Biochemist: The target is a hydrolase, and the binder is a 125-residue nanobody, numbered sequentially along its chain.

Target sequence: MNKKTAVIGTLLSATGLVISIPTSAEAATSTQQKAYNFAYAQYQQGDKYAWGATGFRYYDCSGLVWRSFEQAGKNWKRYNAHDQRRYQTNDITASQRKVGDLIFFKRKGSSTYTHVGIYAGSGYMINAVNGNTYKGVRKGKVVDGYWNKYYNADYRRVK

Starting nanobody: QVQLVESGGGVVQPGRSLRLSCAASGSISSINTMGWYRQAPGKQRELVASIIIRRGITNYADSVKGRFTISRDNSKNTMYLQMNSLKPEDTAVYYCYALAIYGGPNSGGTIEMYWGQGTQVTVSS

Modelled complex:
Amino acid sequence: MNKKTAVIGTLLSATGLVISIPTSAEAATSTQQKAYNFAYAQYQQGDKYAWGATGFRYYDCSGLVWRSFEQAGKNWKRYNAHDQRRYQTNDITASQRKVGDLIFFKRKGSSTYTHVGIYAGSGYMINAVNGNTYKGVRKGKVVDGYWNKYYNADYRRVK
Amino acid sequence: QVQLVESGGGVVQPGRSLRLSCAASGSISSINTMGWYRQAPGKQRELVASIIIRRGITNYADSVKGRFTISRDNSKNTMYLQMNSLKPEDTAVYYCYALAIYGGPNSGGTIEMYWGQGTQVTVSS
């Protein structure tokens, strides 16, 4: 039996011994892991930024998220970041975040979310950015200077 | 609203060519991106080719690079997919799509995705 990061199931044997079998509980996070793996591959191949784009080598911030989950098997509507957050995600706390959860950003003092990334673990994210210093599909720290300094972050889980 | 109508599908032998057409009407000026998906029986749909209208950037799935060419005729509001050196693996229903953005080019615009009815391409001996 190959080990998985899934919830352990229990199976009774003929000797009455309880045998733990990995379940697919982490398959509930498997869609998130597949979406993350896709986004990470776009980062590795140096994909670029284009407003409105959803692939192949060009993405905007919400387009990368949309296609990453589409590649993981999700059928969902293509929204900008603000509407993606409000219509397609559930609120979570920062401590509940897992790889493949989303991080939405609004500038401090704004009510509008204008950016989104995919949480990569260890305080990192994958996102498509159109900045002077960081352009294209990048892996960067969520709390690294720029985002923490100018934006409020909101952690969300895809429905 | 954007309406998309595909045409040009058919049955052909391996190694032959087909050209698909996708005529767009309605809110044409709102279209940001157009392209082609395909879906073979029992498989997930897959993105085949795209064109980012504003920048003229074309992109292709690895499986079709060098064989397929996406293009647009602005005077007819028609997108084409030239499919050369067709293989049995290319057999699928081909869907034209358009991504439109309403309310301006900035992050506040409403995004809508539109699909054609599909056209069957069958590559078999």
């Amino acid at each position: 039996m190959n080990k998985k990061t899934a919830v352990i199931g229990t199976l009774l044997s003929a000797t009455g011994l309880v045998i733990s079998i990995p379940t697919s509980a982490e398959a509930a996070t498997s869609t998130q892991q597949k979406a993350y793996n896709f986004a990470y591959a776009q980062y590795q191949q140096g994909d670029k930024y284009a407003w409105g784009a959803t692939g192949f080598r060009y993405y905007d911030c919400s387009g990368l998220v949309w296609r990453s989950f589409e590649q993981a098997g999700k059928n969902w509507k293509r929204y900008n970041a603000h509407d993606q957050r409000r219509y397609q995600t559930n609120d979570i706390t920062a401590s509940q975040r897992k790889v493949g959860d989303l991080i939405f950003f609004k500038r401090k003092g704004s009510s509008t979310y204008t950016h989104v990334g995919i949480y990569a673990g260890s305080g990192y994210m994958i996102n498509a950015v159109n900045g002077n210093t960081y352009k294209g599909v990048r892996k960067g720290k969520v709390v690294d200077g720029y985002w923490n300094k100018y934006y409020n972050a909101d952690y969300r889980r895809v429905k | 609203q954007v309406q998309l109508v595909e045409s040009g599908g058919g049955v052909v032998q391996p190694g032959r060519s087909l050209r698909l057409s996708c005529a767009a009407s309605g809110s044409i000026s709102s279209i940001n991106t157009m392209g082609w998906y395909r879906q073979a029986p029992g498989k997930q749909r897959e993105l085949v080719a795209s064109i980012i209208i504003r920048r003229g950037i074309t992109n292709y799935a690895d499986s079709v690079k060098g064989r397929f060419t996406i293009s647009r005729d602005n005077s007819k509001n028609t997108m084409y997919l030239q499919m050369n050196s067709l293989k049995p693996e290319d057999t699928a229903v081909y869907y034209c799509y358009a991504l439109a953005i309403y309310g301006g080019p900035n992050s506040g615009g409403t995004i809508e995705m539109y699909w054609g009815q599909g056209t069957q391409v069958t590559v078999s001996s």

What is the site like?

Structural biologist: It is mostly loops, rich in aromatics: the target's Tyr49 to Tyr58, including Trp51 and Phe56, and Arg78 to Asn80. Trp66, Arg67 and Glu70 add a helical surface. Nothing here is measured; all structures and effects on binding are computed predictions.

Biochemist: I'm thinking about Ser50Lys in the binder's CDR2. Worth it?

Structural biologist: Probably not; binding is predicted to fall sharply. Ser50 hydrogen-bonds to the backbone of the target's Gly55, while the lysine mutant has no reliable pose. A long, charged side chain probably cannot fit so close to that backbone.

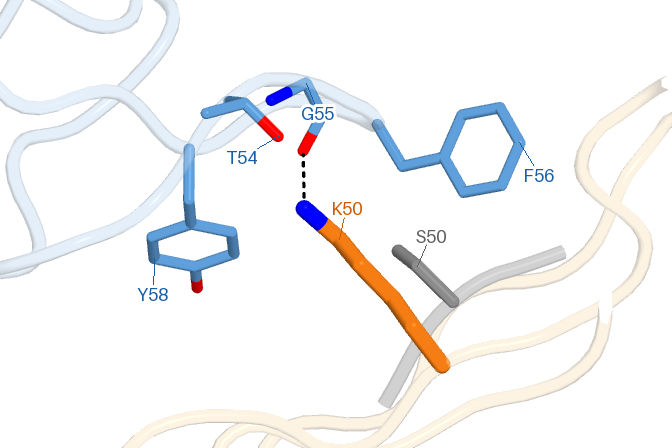
Ser50Lys near the target's Gly55 and Phe56, with the old side chain gray, the new one orange and target residues blue. Dashes in these pictures mark polar contacts in a single prediction; the description keeps to bonds found in a majority of the models.

Biochemist: Is Leu99Ile, in CDR3, worth pursuing?

Structural biologist: Yes, it is predicted to bind better. Leucine rests against the target's Arg78; isoleucine lies against Gly52 and Thr54 instead, and the binder's Leu47 gains contact with the target's Gly55. Branching nearer the backbone seems to suit this loop. This mutant becomes the baseline.

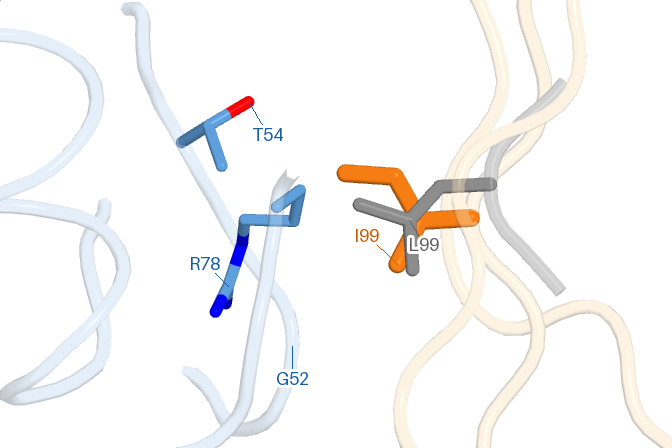
Leu99Ile with the target's Gly52, Thr54 and Arg78.

Biochemist: Does Asn32Leu, in CDR1, make the binder less effective?

Structural biologist: Yes, weaker binding is predicted. Asparagine only grazes the target's Trp51, whereas leucine packs against it. That sounds favorable, so the contacts don't explain the loss. We keep Asn32.

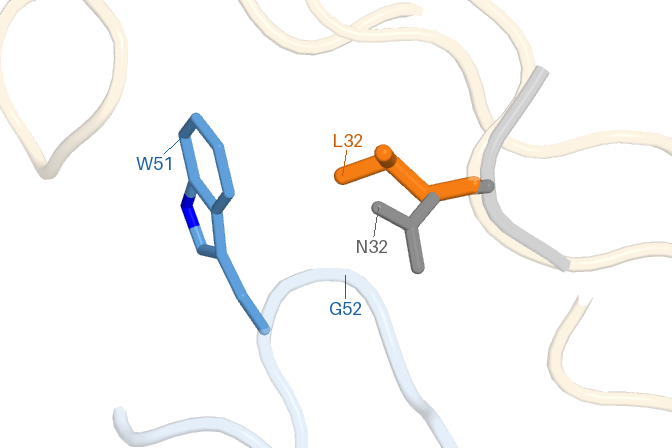
Asn32Leu beside the target's Trp51 and Gly52.

Biochemist: What about Ile101Gly in CDR3? Worth it?

Structural biologist: Probably, yes; a gain in binding is predicted. Ile101 sits against the target's Trp51 and Gly52. Glycine hardly reaches Trp51, but the binder's Ile111 now packs on that ring. Removing the side chain may let its neighbors settle better. The baseline now carries Leu99Ile + Ile101Gly.

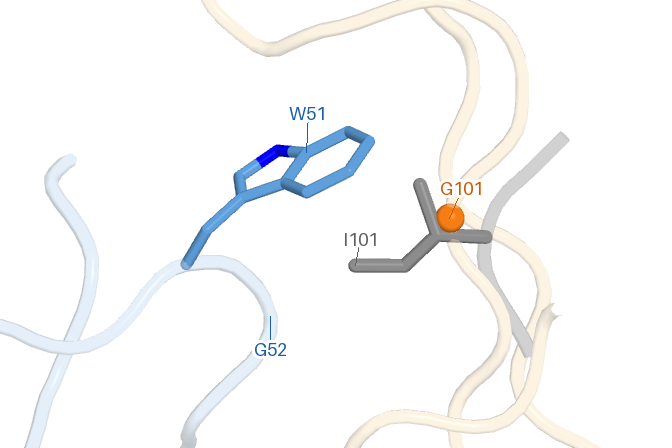
Ile101Gly beside the target's Trp51 and Gly52.

Biochemist: Is the CDR3 mutant Asn106Glu worth pursuing?

Structural biologist: Not for binding, which is predicted to stay about the same. Asparagine brushes the target's Thr114; glutamate hydrogen-bonds to Tyr49 and lies against it. The cost of taking a charge partly out of water may offset those contacts. The baseline stands.

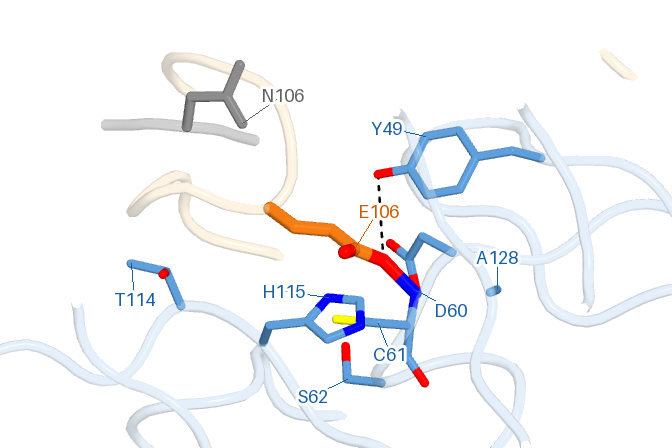
Asn106Glu with target residues including Tyr49 and Thr114, the old binder overlaid on the new pose.

Biochemist: Does Met113Trp, also in CDR3, weaken the binder?

Structural biologist: Yes, by a wide margin in the prediction. Methionine nestles against the target's Trp66 and Arg78, and with tryptophan no convincing complex emerges. A rigid double ring is probably too bulky for a space that a flexible chain can follow.

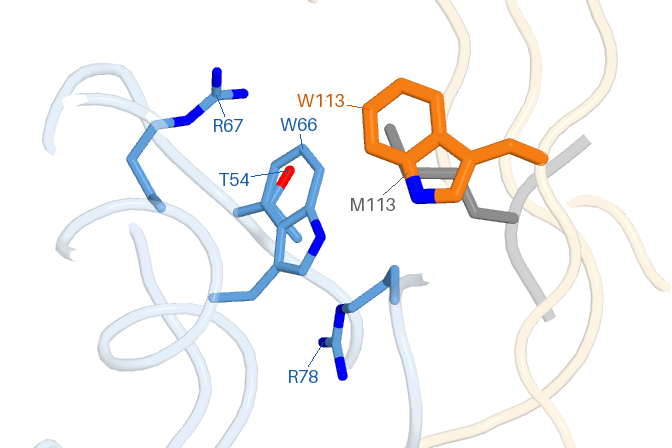
Met113Trp among the target's Thr54, Trp66, Arg67 and Arg78.

Biochemist: I'm considering Arg55Leu in CDR2. Worth it?

Structural biologist: Not for binding; little change is expected. In the baseline, arginine only skims the target's Tyr49, Ala50 and Tyr58. Leucine packs on Tyr58, but the binder's Ile52 and Ile57 lie on that ring from the start, so more hydrophobic cover may add little. Arg55 stays.

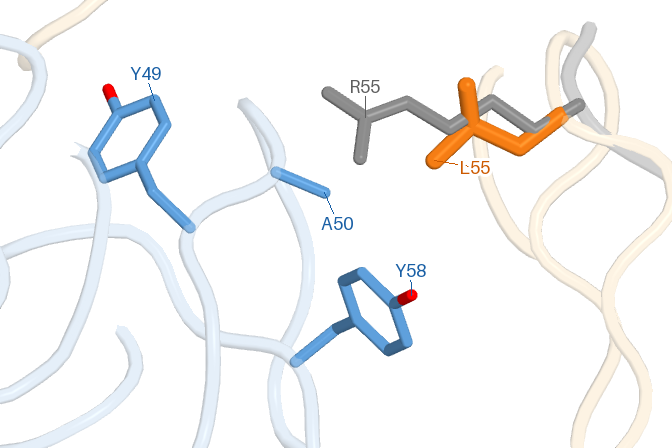
Arg55Leu near the target's Tyr49, Ala50 and Tyr58.

Biochemist: Is Thr110Gly, in CDR3, worth following up?

Structural biologist: Not for binding; the prediction is essentially unchanged. Threonine has glancing contact with the target's Trp51 and Asn80, and glycine with Asn80 alone. The binder's Gly108 gains a backbone hydrogen bond to Asn80, without evident benefit. The threonine side chain seems to contribute little, and the baseline stays.

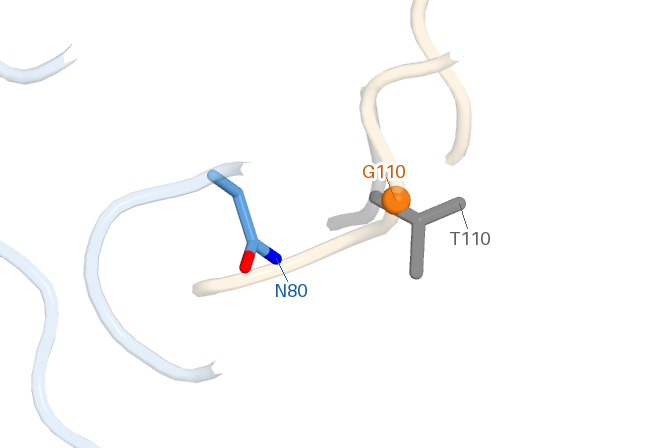
Thr110Gly beside the target's Asn80.

Biochemist: Does Asn59Ile, in CDR2, make the binder less effective?

Structural biologist: Yes, much less, by prediction. Asparagine lies against the target's Phe56 and Arg57, isoleucine against Phe56 and Tyr58. In CDR3, Pro105 gains packing on the target's Tyr49, and Asn106 a hydrogen bond to the target's Asn130 backbone. But the framework loses its hold on the helix: Tyr37's hydrogen bond and Arg45's salt bridge to the target's Glu70 disappear, as does Leu47's contact with Arg67. The binder appears to shift, giving up more than it gains.

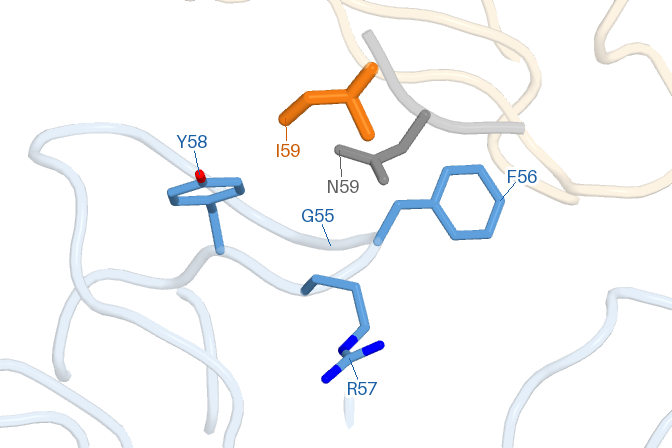
Asn59Ile along the target's Gly55, Phe56, Arg57 and Tyr58.

Biochemist: How about Met113Phe in CDR3? Worth it?

Structural biologist: Probably not; a steep drop in binding is predicted. In place of methionine's packing on the target's Trp66 and Arg78, there is no dependable pose. Both aromatics fare alike, suggesting that this space needs something slender and flexible.

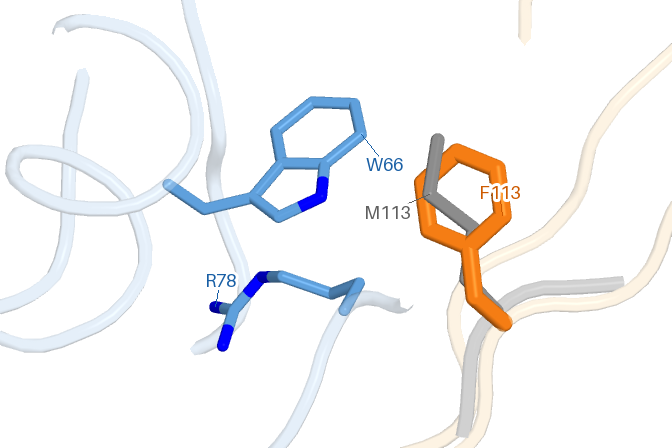
Met113Phe beside the target's Trp66 and Arg78.

Biochemist: Is Asn32Leu worth pursuing on the present baseline?

Structural biologist: Yes, here it is predicted to bind better. Asn32 now hydrogen-bonds to the backbone of the target's Trp51. Leucine trades that for packing on Trp51 and Gly52, and the binder's Thr33 gains contact with the target's Ala53. The only sequence difference from the earlier attempt is Ile101Gly. Ile101 covered those same two target residues, so its removal plausibly makes room for leucine. Asn32Leu joins the baseline.

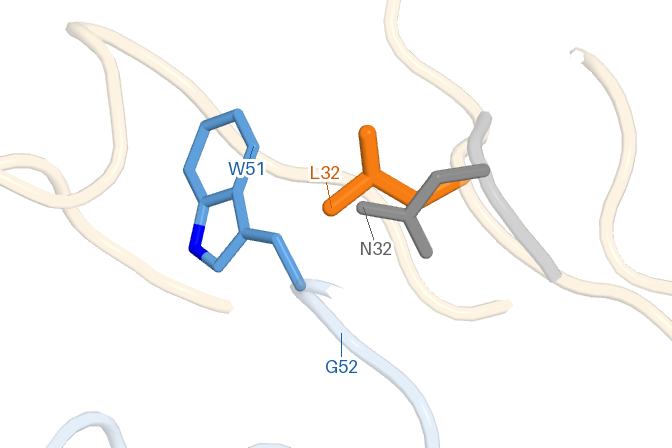
Asn32Leu in the Gly101 background, with the target's Trp51 and Gly52.

Biochemist: Does Leu32Asp, at that same position, weaken the binder?

Structural biologist: Yes, predicted binding is far poorer. Aspartate still meets the target's Trp51 but loses Gly52, and the binder's Thr33 comes away from Ala53. A carboxylate is probably costly to bury against this largely nonpolar patch.

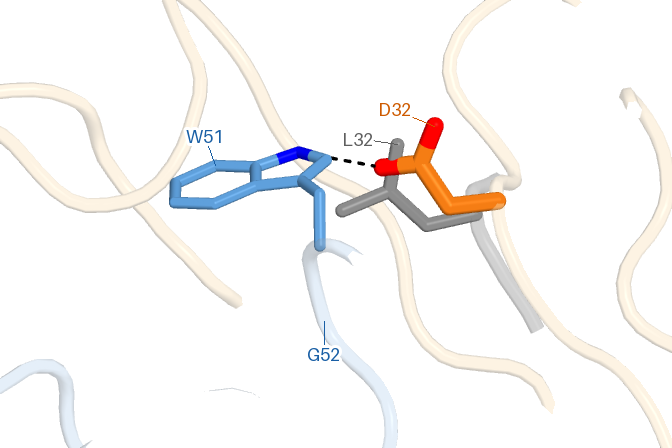
Leu32Asp beside the target's Trp51 and Gly52.

Biochemist: I'm thinking about Gly101Asn in CDR3. Worth it?

Structural biologist: Probably not; binding is expected to fall a long way. Asparagine packs on the target's Trp51, which glycine scarcely reaches, but the binder's Pro105 and Ile111 both lose that ring. As with isoleucine, a side chain here seems to obstruct more useful contacts.

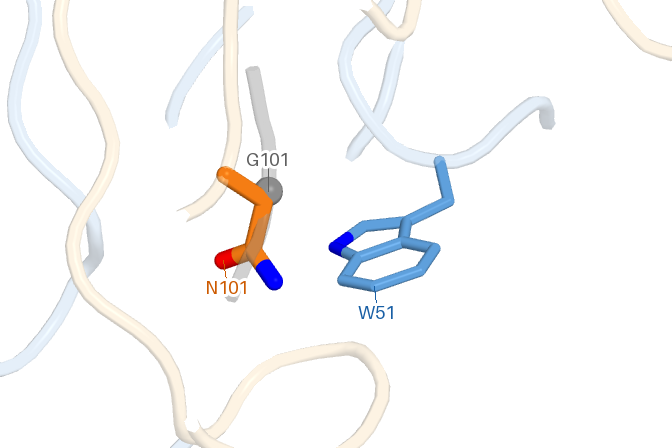
Gly101Asn beside the target's Trp51.

Biochemist: Is Asn106Asp, in CDR3, worth pursuing?

Structural biologist: Not for binding; it is modelled as about equal. Asparagine has no lasting target contact in this baseline, and aspartate merely brushes the target's Thr114. With glutamate also neutral, this position looks peripheral. We keep Asn106.

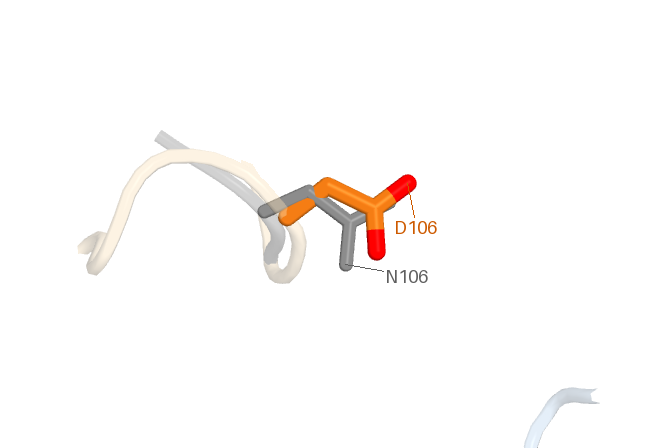
Asn106Asp, with no target residue close enough to draw.

Biochemist: Does Ile28Val, in CDR1, make the binder less effective?

Structural biologist: No, it is predicted to be about equally effective. Neither side chain holds a contact with the target, so losing a methyl group presumably matters little. The baseline is unchanged.

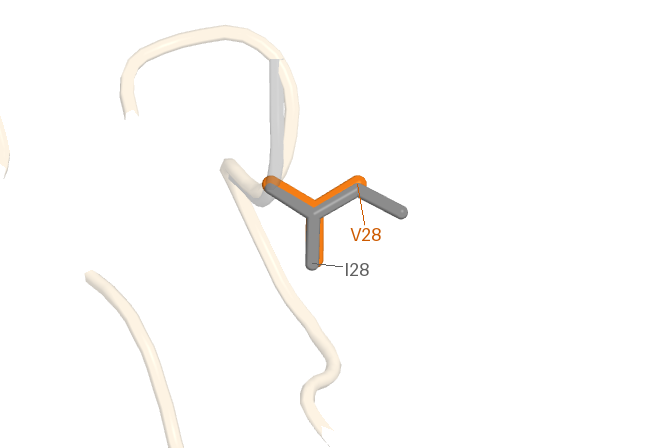
Ile28Val, with no target residue near enough to show.

Biochemist: And Ile99Phe in CDR3? Worth it?

Structural biologist: Probably not; a large loss of binding is predicted. Phenylalanine keeps the target's Thr54 and reaches Trp66 and Arg78, but gives up Gly52, although the binder's Thr33 gains a hydrogen bond to that glycine's backbone. Leucine also favors Arg78 over Gly52, so a compact fit against the loop may matter more than reach.

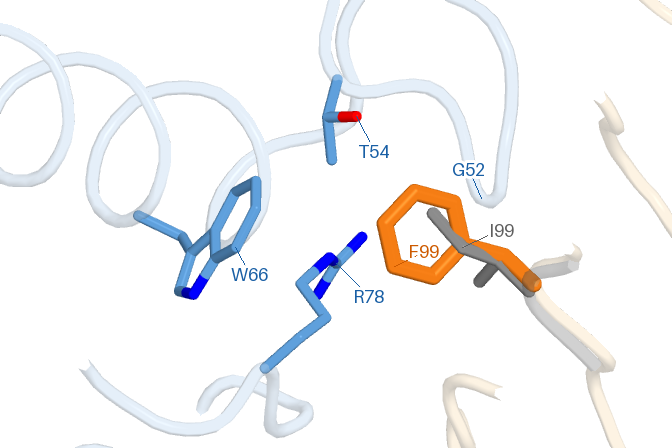
Ile99Phe among the target's Gly52, Thr54, Trp66 and Arg78.

Biochemist: Which design comes out best overall?

Structural biologist: Asn32Leu + Leu99Ile + Ile101Gly, with a confidently modelled interface and far better predicted binding than the start.

Final sequence: QVQLVESGGGVVQPGRSLRLSCAASGSISSILTMGWYRQAPGKQRELVASIIIRRGITNYADSVKGRFTISRDNSKNTMYLQMNSLKPEDTAVYYCYAIAGYGGPNSGGTIEMYWGQGTQVTVSS

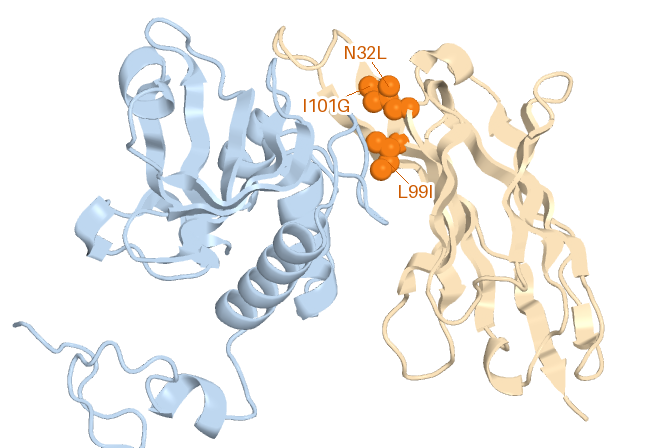
The final complex, with the target pale blue, the binder pale orange and the changed side chains as orange spheres.

Biochemist: So what does this target want from a binder?

Structural biologist: The predictions favor nonpolar cover from the target's Trp51 to Thr54, supplied by the binder's Leu32, Ile99, Pro105 and Ile111, with glycine at 101 apparently leaving them room. They favor flexible Met113 against the target's Trp66 and Arg78, and small, polar Ser50 and Asn59 hydrogen-bonding to the target's backbone at Gly55 and Phe56. Though never varied, the binder's Tyr37 and Arg45 hold the target's Glu70, Leu47 lies on Phe56 and Arg67, and Ile52 and Ile57 cover Tyr58.

The edits at binder positions 28, 55, 106 and 110 make little predicted difference. The predictions argue against aromatics at 99 or 113, lysine at 50, isoleucine at 59, aspartate at 32, and refilling 101. Around the target's Trp51, a side chain is best judged together with its neighbors.